# Residue changes in a minibinder against a bacterial adhesin

The target is an adhesin, or possibly one domain of it, from a Gammaproteobacteria bacterium.

Target sequence: MKLSNKYLVFIQLTALFFISGGSAWAAEAPMICAVTETVACQKGGDCQSGSAADSNMPVLLKINPGKNEIISRKEDGEKKTSTIKQTTNDKAGRFVIYQGVEQGGAWSTVIDKTTGSMTISIAAGENDAVIIFGSCSASLLK

The binder is a 76-residue miniprotein with two helices.

Starting sequence: MLNIYSLEGVMEAAREEGKKLAKEIAEAAEYAKRNGPGDPESKKIIEALKLKLEFLLEFVEELREVKKALEEEEKQ

Co-folded model of the target and the binder:
């Protein structure tokens, strides 16, 4: 097989590989985020706004997209790691969306990369819902 | 180009968490004083605060590095 056939096969395999896994090597930058407000609701009840502590949410978060992790500390000091199951960027590249599941619930995180605004929605199987508002900064540390 | 989100908002939140943590440490010290240094509940509280402080300090270090990078870009 001469150059043309080898290059055609290589190009096809390379193109399929990049098409199939292109978004995998375009990981977002790591971020450090802080929670500023929460709104917690329960079915049949009122919603209450408050601080992170009022909803038993950590104030500080680290997002490491390269490891598909969001890391925080619980009130008892134990490390909590949430796995990112899905990363989505909007067409303009302004918003990044991280989504995942926990036992008994699902969460979505939307970050506006131009303002740093963060919104997290959590839906829990016990008919609880929490909306979390905060801010993020890019992290430069590896 | 460095994409900077909301450094000042995150820094403010880190400062407020630091104030809260300092208050909790003071309360834990008073609790430990009343109950003695070998009290299991005092040990749990102190360990939790140590872990939260370590996490906060990592945040503060990362915030300093971001701020330093911003200041370098502004000079160029």
């Amino acid at each position: 097989m001469k150059l043309s056939n080898k290059y055609l096969v290589f190009i096809q395999l390379t193109a399929l590989f990049f098409i199939s896994g292109g978004s995998a090597w375009a990981a977002e930058a790591p971020m450090i985020c802080a929670v500023t407000e929460t709104v917690a609701c329960q079915k049949g009840g009122d919603c209450q706004s408050g601080s992170a502590a009022d909803s038993n949410m950590p104030v500080l978060l680290k997002i490491n997209p390269g490891k598909n992790e969001i890391i925080s500390r619980k009130e008892d000091g134990e490390k909590k790691t949430s796995t990112i199951k899905q990363t989505t960027n909007d067409k303009a590249g302004r918003f990044v969306i991280y989504q995942g599941v926990e036992q008994g619930g699902a969460w979505s995180t939307v970050i506006d990369k131009t303002t740093g605004s963060m919104t997290i929605s959590i839906a829990a199987g016990e008919n609880d819902a929490v909306i979390i508002f905060g801010s993020c900064s890019a992290s430069l540390l590896k | 180009m460095l994409n900077i989100y909301s450094l000042e908002g995150v820094m403010e939140a880190a400062r407020e968490e630091g104030k809260k943590l300092a208050k909790e440490i003071a309360e834990a010290a008073e609790y430990a004083k009343r109950n003695g240094p070998g009290d299991p509940e005092s040990k749990k509280i102190i360990e939790a605060l140590k872990l939260k402080l370590e996490f906060l300090l990592e945040f503060v270090e990362e915030l300093r590095e971001v701020k330093k990078a911003l200041e370098e870009e502004e000079k160029q």

The site spans several strands and adjoining loops, where hydrophobic target residues such as Ile32 and Leu60 accompany the charged Lys62, Arg73 and Glu75. At the start, binder helix 2 makes most of the contacts, while helix 1 meets target Val59, Leu60, Gly116, Ser135 and Cys136. All structures and binding outcomes here are computer predictions, not measurements. Residues belong to the binder unless marked as the target's.

Mutant 1. The changes p.Leu7Lys and p.Leu51Ala are predicted to weaken binding, so the starting design stays. Leu7 in helix 1 only grazes target Ser137, and Leu51 in helix 2 rests on target Gly77. The mutant cannot be placed reliably on the target, leaving no new contacts to show which change is responsible.

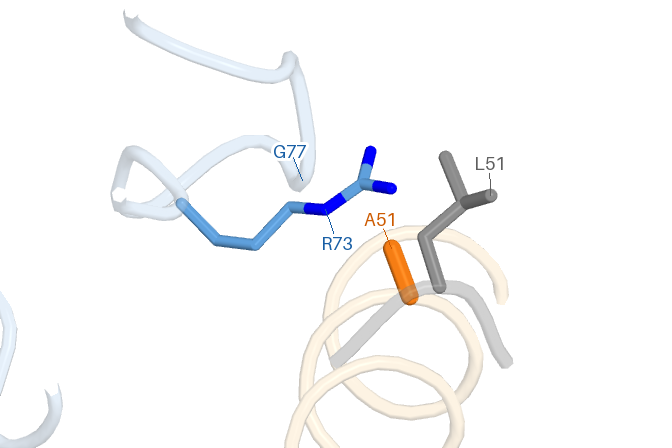
The p.Leu51Ala change beside target Arg73 and Gly77, with the old side chain gray, the new one orange and target residues blue. Throughout, dashed lines are the polar contacts of just the one model drawn; a bond that most other predictions lack is treated as absent in the text.

Mutant 2. With p.Leu51Gly and p.Glu62Met, both in helix 2, predicted affinity rises sharply. Gly51 trades the contact with target Gly77 for a backbone hydrogen bond to target Arg73, perhaps because glycine allows a closer approach. Met62 gives up a salt bridge to target Lys62 and contact with target Leu141, and lies against target Pro30, Ile32 and Lys62. That largely nonpolar surface plausibly suits methionine. Neither change is tested alone, and both are carried forward.

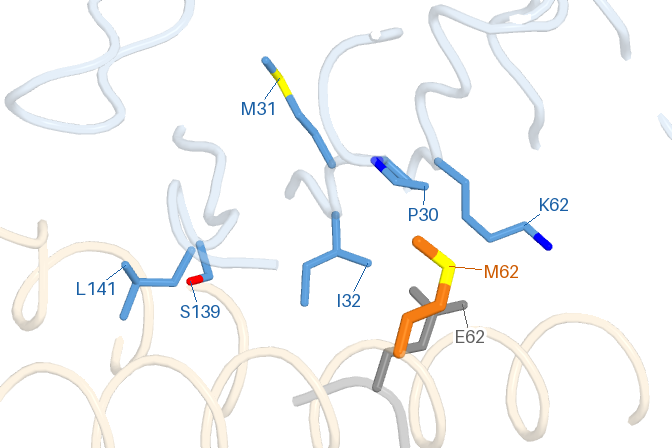
The p.Glu62Met change among target Pro30, Ile32, Lys62 and Leu141.

Mutant 3. Combining p.Lys20Pro, p.Leu63Ile, p.Val66Glu and p.Glu73Ser is expected to reduce affinity greatly, and none is kept. In the best design so far, Leu63 and Val66 both cover target Ile32, while Lys20 and Glu73 have no stable partner. No dependable pose emerges. A charge beside target Ile32 or a proline disrupting helix 1 could each be costly.

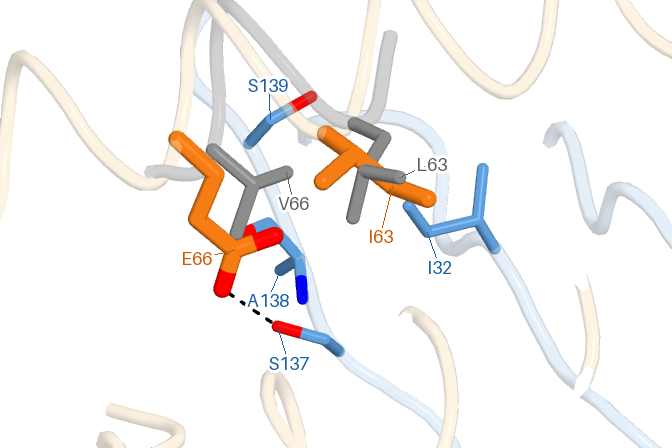
The p.Val66Glu and p.Leu63Ile changes near target Ile32 and Ala138.

Mutant 4. A design carrying p.Val10Ile, p.Ile45Arg, p.Leu56Phe and p.Glu58Asp is predicted to bind better and becomes the best design so far. In helix 1, Ile10 retains valine's contact with target Ile32 and adds target Ala34, Ser135, Cys136 and Ser137. Phe56 settles against target Leu60, which leucine only brushes. Asp58 preserves the salt bridge to target Lys62, and position 45 makes no lasting contact either way. Fuller hydrophobic packing is a likely explanation.

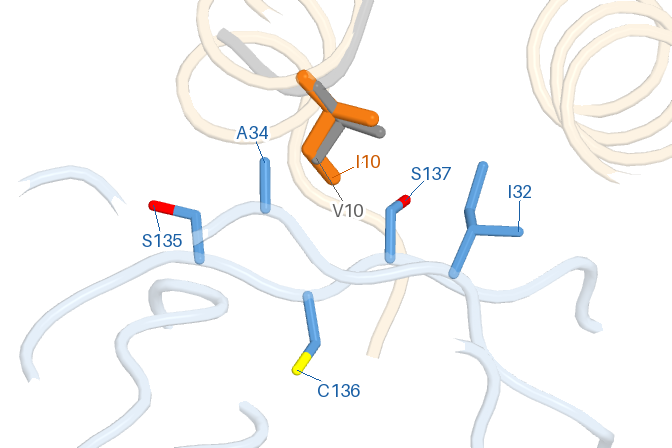
The p.Val10Ile change with target Ile32, Ala34 and Ser135 to Ser137.

Mutant 5. Under p.Asn3Gln, p.Phe55Leu, p.Leu63His and p.Val66Gln, predicted affinity falls steeply, and the set is dropped. Phe55 in helix 2 normally spans target Leu60 to Lys62 and Ile71 to Arg73, while Asn3 hydrogen-bonds to the backbone of target Thr114. The mutant's placement is uncertain. Leucine may cover those two strands less well than a ring, and polar residues at 63 and 66 may suit the surface around target Ile32 poorly.

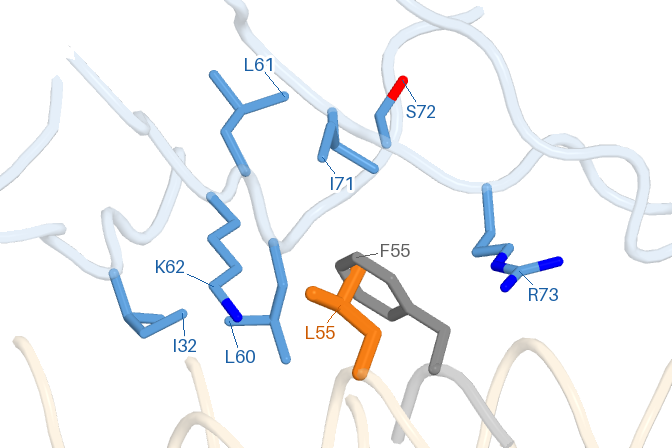
The p.Phe55Leu change with target Leu60 to Lys62 and Ile71 to Arg73.

Mutant 6. The helix 1 changes p.Leu7Thr, p.Ala13Ser, p.Glu17Ala and p.Lys20Gln are predicted to weaken binding and are not retained. Thr7 and Ser13 remain at the fringe of the interface, Ala17 keeps target Leu60 but loses target Val59, and Gln20 lacks lysine's salt bridge to target Glu75. The binder also shifts, losing contacts made by Met1, Leu2 and Ser6, so the cost may be spread widely.

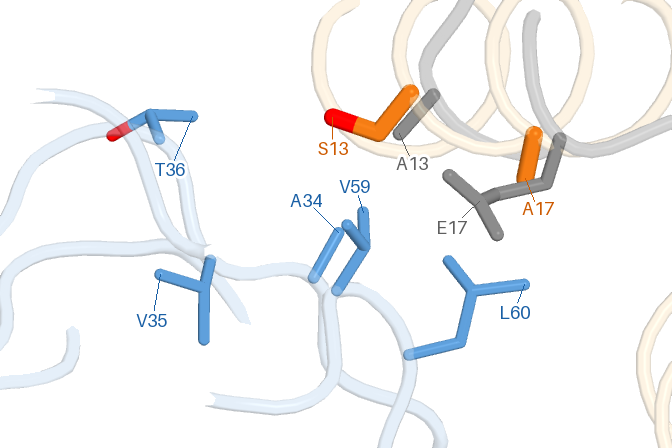
The p.Ala13Ser and p.Glu17Ala changes near target Ala34, Val59 and Leu60.

Mutant 7. Together, p.Glu47Lys and p.Ala69Ser are expected to enhance affinity, and both are adopted. Late in helix 2, Ala69 meets only target Leu141, whereas Ser69 contacts target Ser139 to Leu141 and hydrogen-bonds to the backbone of target Leu140. Nearby, Val66 gains target Ile32 and Glu73 gains target Leu140. Lys47 just reaches target Glu78. A small hydroxyl securing the target's terminal loop seems the likelier contributor, though the pair is not separated.

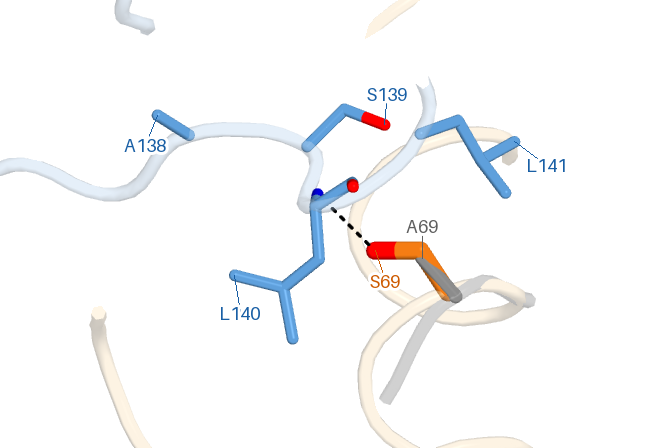
The p.Ala69Ser change beside target Ala138 to Leu141.

Mutant 8. With p.Ala14Met, p.Glu17Leu, p.Met62Arg and p.Glu65Asn, the design is predicted to bind much more weakly and is set aside. Beforehand, Ala14 and Glu65 make only glancing contacts, Glu17 lies on target Val59 and Leu60, and Met62 on target Pro30, Ile32 and Lys62. Arginine could be repelled by that lysine, but without a trustworthy pose this remains a guess.

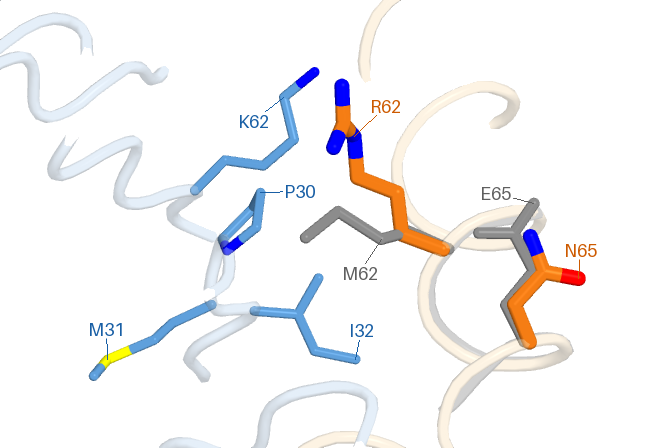
The p.Met62Arg and p.Glu65Asn changes, laid onto the earlier design's pose, with target Pro30 to Ile32 and Lys62.

Mutant 9. The pair p.Glu54Asp and p.Glu73Asp leaves predicted affinity about the same, so the best design so far stands. Both helix 2 side chains lose one carbon. Asp54 no longer forms a salt bridge with target Arg73, while Asp73 still rests on target Leu140. The bridge therefore appears to contribute little here.

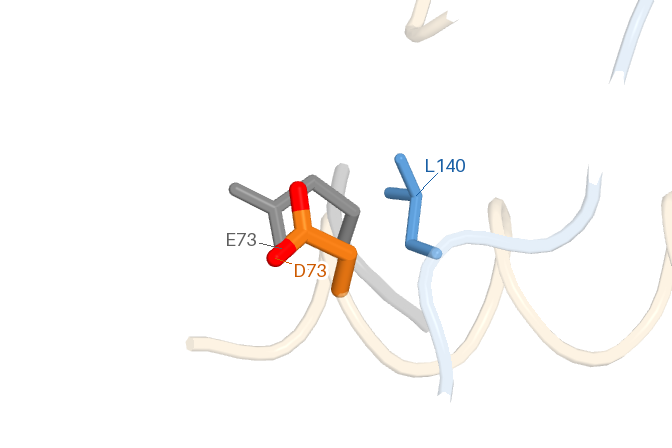
The p.Glu73Asp change next to target Leu140.

Mutant 10. Introducing p.Ala13Ile, p.Ala14Val, p.Phe55Leu and p.Leu63Tyr is predicted to weaken binding severely, and all are discarded. The two alanines lie just within reach of target Leu60, and Leu63 sits on target Ile32, so larger residues might crowd these spots. The broad contact of the Phe55 ring is also at stake. The mutant has no convincing placement to distinguish these possibilities.

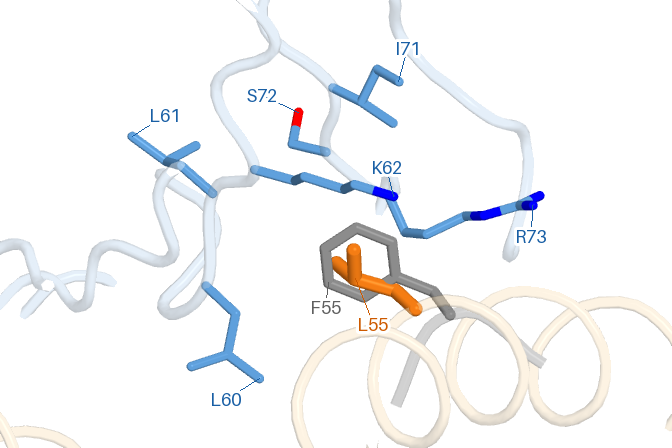
The p.Phe55Leu change against target Leu60, Lys62, Ile71 and Arg73.

Mutant 11. After p.Leu2Arg, p.Asn3Leu, p.Phe55Gln and p.Phe59Ile, predicted affinity falls a long way, and nothing is kept. Leu2, in the opening loop, ordinarily touches target Lys113 and Ser137, and Phe59 covers target Ile32, Cys33 and Leu60. The new pose is unresolved. Removing two central aromatic rings probably costs packing, and Arg2 may bring like charge near target Lys113.

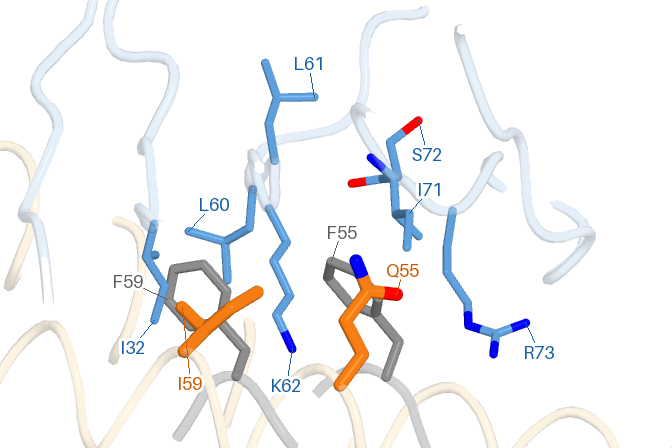
The p.Phe55Gln and p.Phe59Ile changes with target Ile32, Leu60, Lys62 and Ile71.

Mutant 12. The set p.Asn3His, p.Ile10Val, p.Glu17Met and p.Val66His is expected to reduce affinity greatly and is not carried forward. Val10 loses target Ala34, Ser135 and Ser137, while His3 stays marginal and Met17 keeps glutamate's partners. His66 gains a hydrogen bond to target Ser137, but Ser69 loses its bond to target Leu140 and its contact with target Leu141. Thinner packing and a looser hold on that loop may outweigh the new bond.

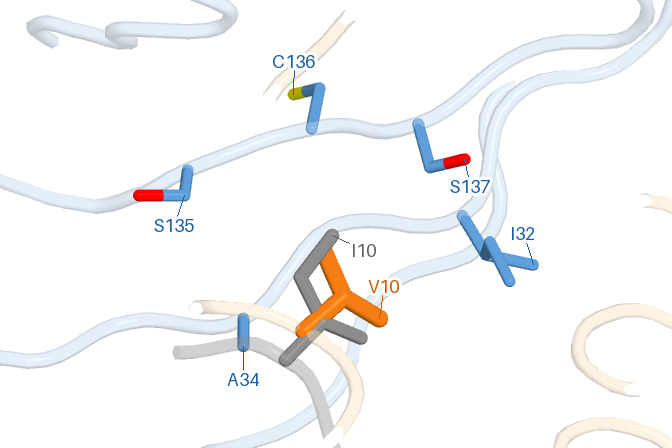
The p.Ile10Val change near target Ile32, Ala34 and Cys136.

Mutant 13. With p.Leu2Phe, p.Leu7Tyr, p.Phe55Tyr and p.Glu73Val, predicted binding is essentially unchanged, and the best design so far remains. Phe2 reaches more of the target, including Met31 and Ile111, and Tyr55 adds hydrogen bonds to the backbone of target Leu60 and Ile71. Tyr7 finds no steady partner. Val73 keeps target Leu140, but Leu70 loses it. Gains and losses may cancel, or the extra contacts may be worth little.

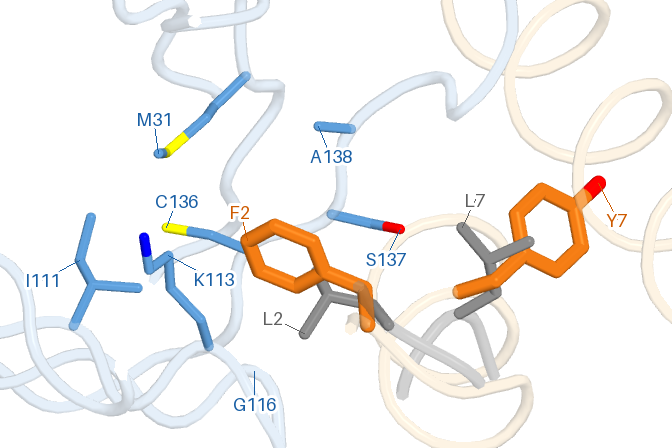
The p.Leu2Phe and p.Leu7Tyr changes with target Met31, Ile111, Lys113 and Ser137.

Mutant 14. The changes p.Ser6Ala, p.Lys20Ala, p.Leu70Phe and p.Glu73Met are predicted to strengthen binding, and all are adopted. Ala6 sits against target Gly116, which serine only skims. Phe70 keeps target Leu140, Met73 covers target Leu140 and Leu141, and Glu72 now meets the latter too. More nonpolar cover for these leucines plausibly helps, despite the loss of the Lys20 salt bridge to target Glu75 and the Val66 contact with target Ser139.

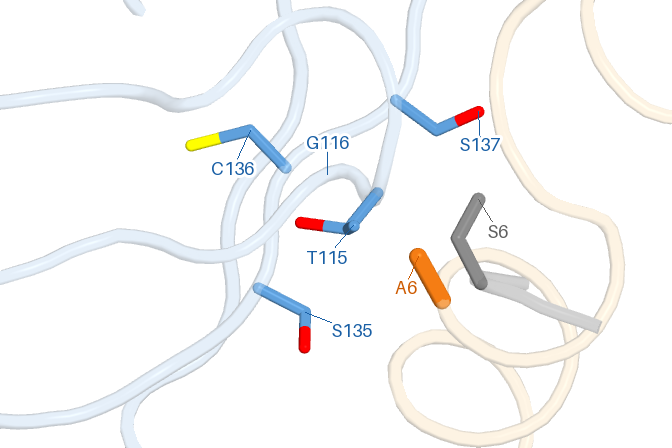
The p.Ser6Ala change beside target Thr115, Gly116 and Cys136.

Mutant 15. A design with p.Met1Ile, p.Asn3Met, p.Phe55Tyr and p.Phe59Met is predicted to bind far worse and is dropped. Before the changes, Met1 is peripheral and Asn3 rests on target Thr115. No reliable pose is found afterward. Since Tyr55 is tolerated in mutant 13, suspicion falls on removing the Phe59 ring from target Ile32, Cys33 and Leu60, although that change is not isolated.

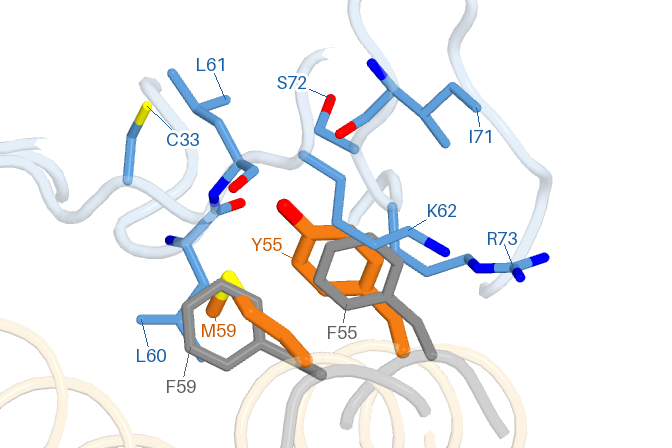
The p.Phe55Tyr and p.Phe59Met changes, laid onto the earlier design's pose, with target Cys33, Leu60 and Ile71.

Mutant 16. With p.Asn3Gln, p.Leu7Phe, p.Val66Ser and p.Glu72Leu, predicted affinity falls sharply, and none is retained. Gln3 makes only faint contacts, and neither Phe7 nor Leu72 holds the target. Ser66 hydrogen-bonds to target Ser137 and the backbone of target Ala138 but leaves target Ile32. The Ser69 bond and Phe70 contact with target Leu140 also disappear. As in mutant 12, new polar bonds seem unable to repay the losses.

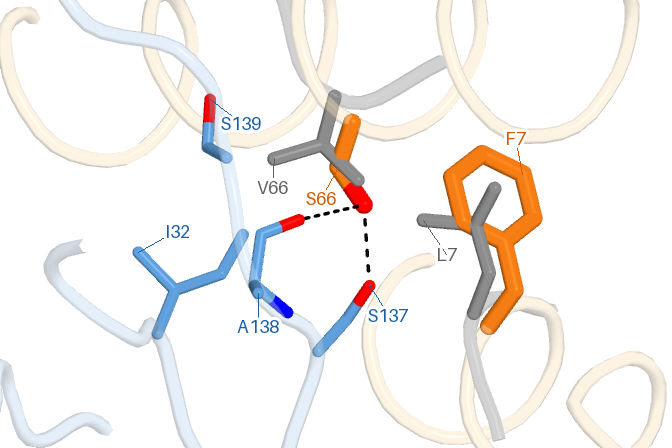
The p.Val66Ser and p.Leu7Phe changes with target Ile32 and Ser137 to Ser139.

Mutant 17. Pairing p.Phe55Tyr with p.Phe70Ala is predicted to weaken binding greatly, and neither is kept. Tyr55 again bonds to the target backbone, but Ala70 falls short of target Leu140. Contacts rearrange elsewhere, with Glu72 losing target Leu141 and Glu54 its bridge to target Arg73. Given mutant 13, the missing bulk at position 70 is the likelier cause, though tyrosine may contribute.

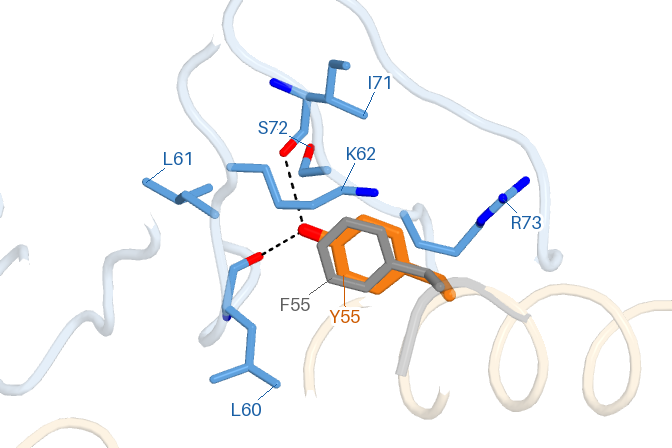
The p.Phe55Tyr change with target Leu60 to Lys62 and Ile71 to Arg73.

The best design overall is mutant 14, which also carries the changes from mutants 2, 4 and 7. It is predicted to bind far more tightly than the start, with a confidently modelled interface.

Final sequence: MLNIYALEGIMEAAREEGKALAKEIAEAAEYAKRNGPGDPESKKRIKALKGKLEFFLDFVEMLREVKKSFEEMEKQ

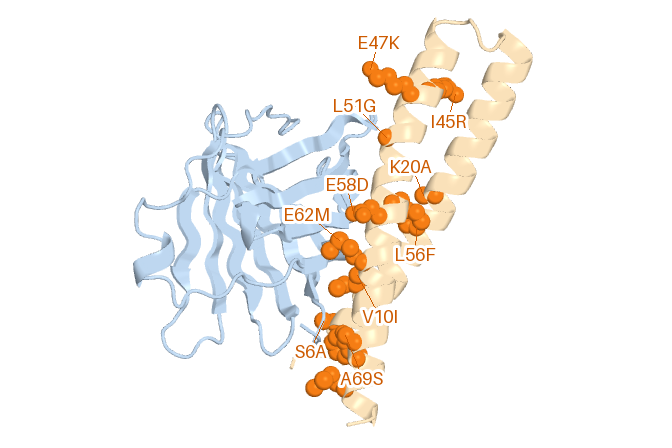
The whole final complex, with the target pale blue, the binder pale orange and side chains that differ from the start as orange spheres.

The predictions favor a hydrophobic center: aromatic rings at binder positions 55, 56 and 59 around target Leu60, and Ile10, Met62, Leu63 and Val66 around target Ile32. They favor small residues where the chains appear to come close, namely Ala6 by target Gly116, Gly51 by target Arg73 and Ser69 bonding to the backbone of target Leu140. Large nonpolar side chains at 70 and 73 cover the target's terminal leucines. Around this core, Lys47, Lys52 and Asp58 pair with target Glu78, Glu75 and Lys62 respectively, while the salt bridges from positions 20 and 54 seem dispensable.

The predictions disfavor mutants that remove the ring at 55 or 59, replace Leu63, put a polar residue at 66 or arginine at 62, or shrink position 70 to alanine. Because the changes always come in groups, each preference is an inference, but together they favor preserving nonpolar packing over adding hydrogen bonds at its expense.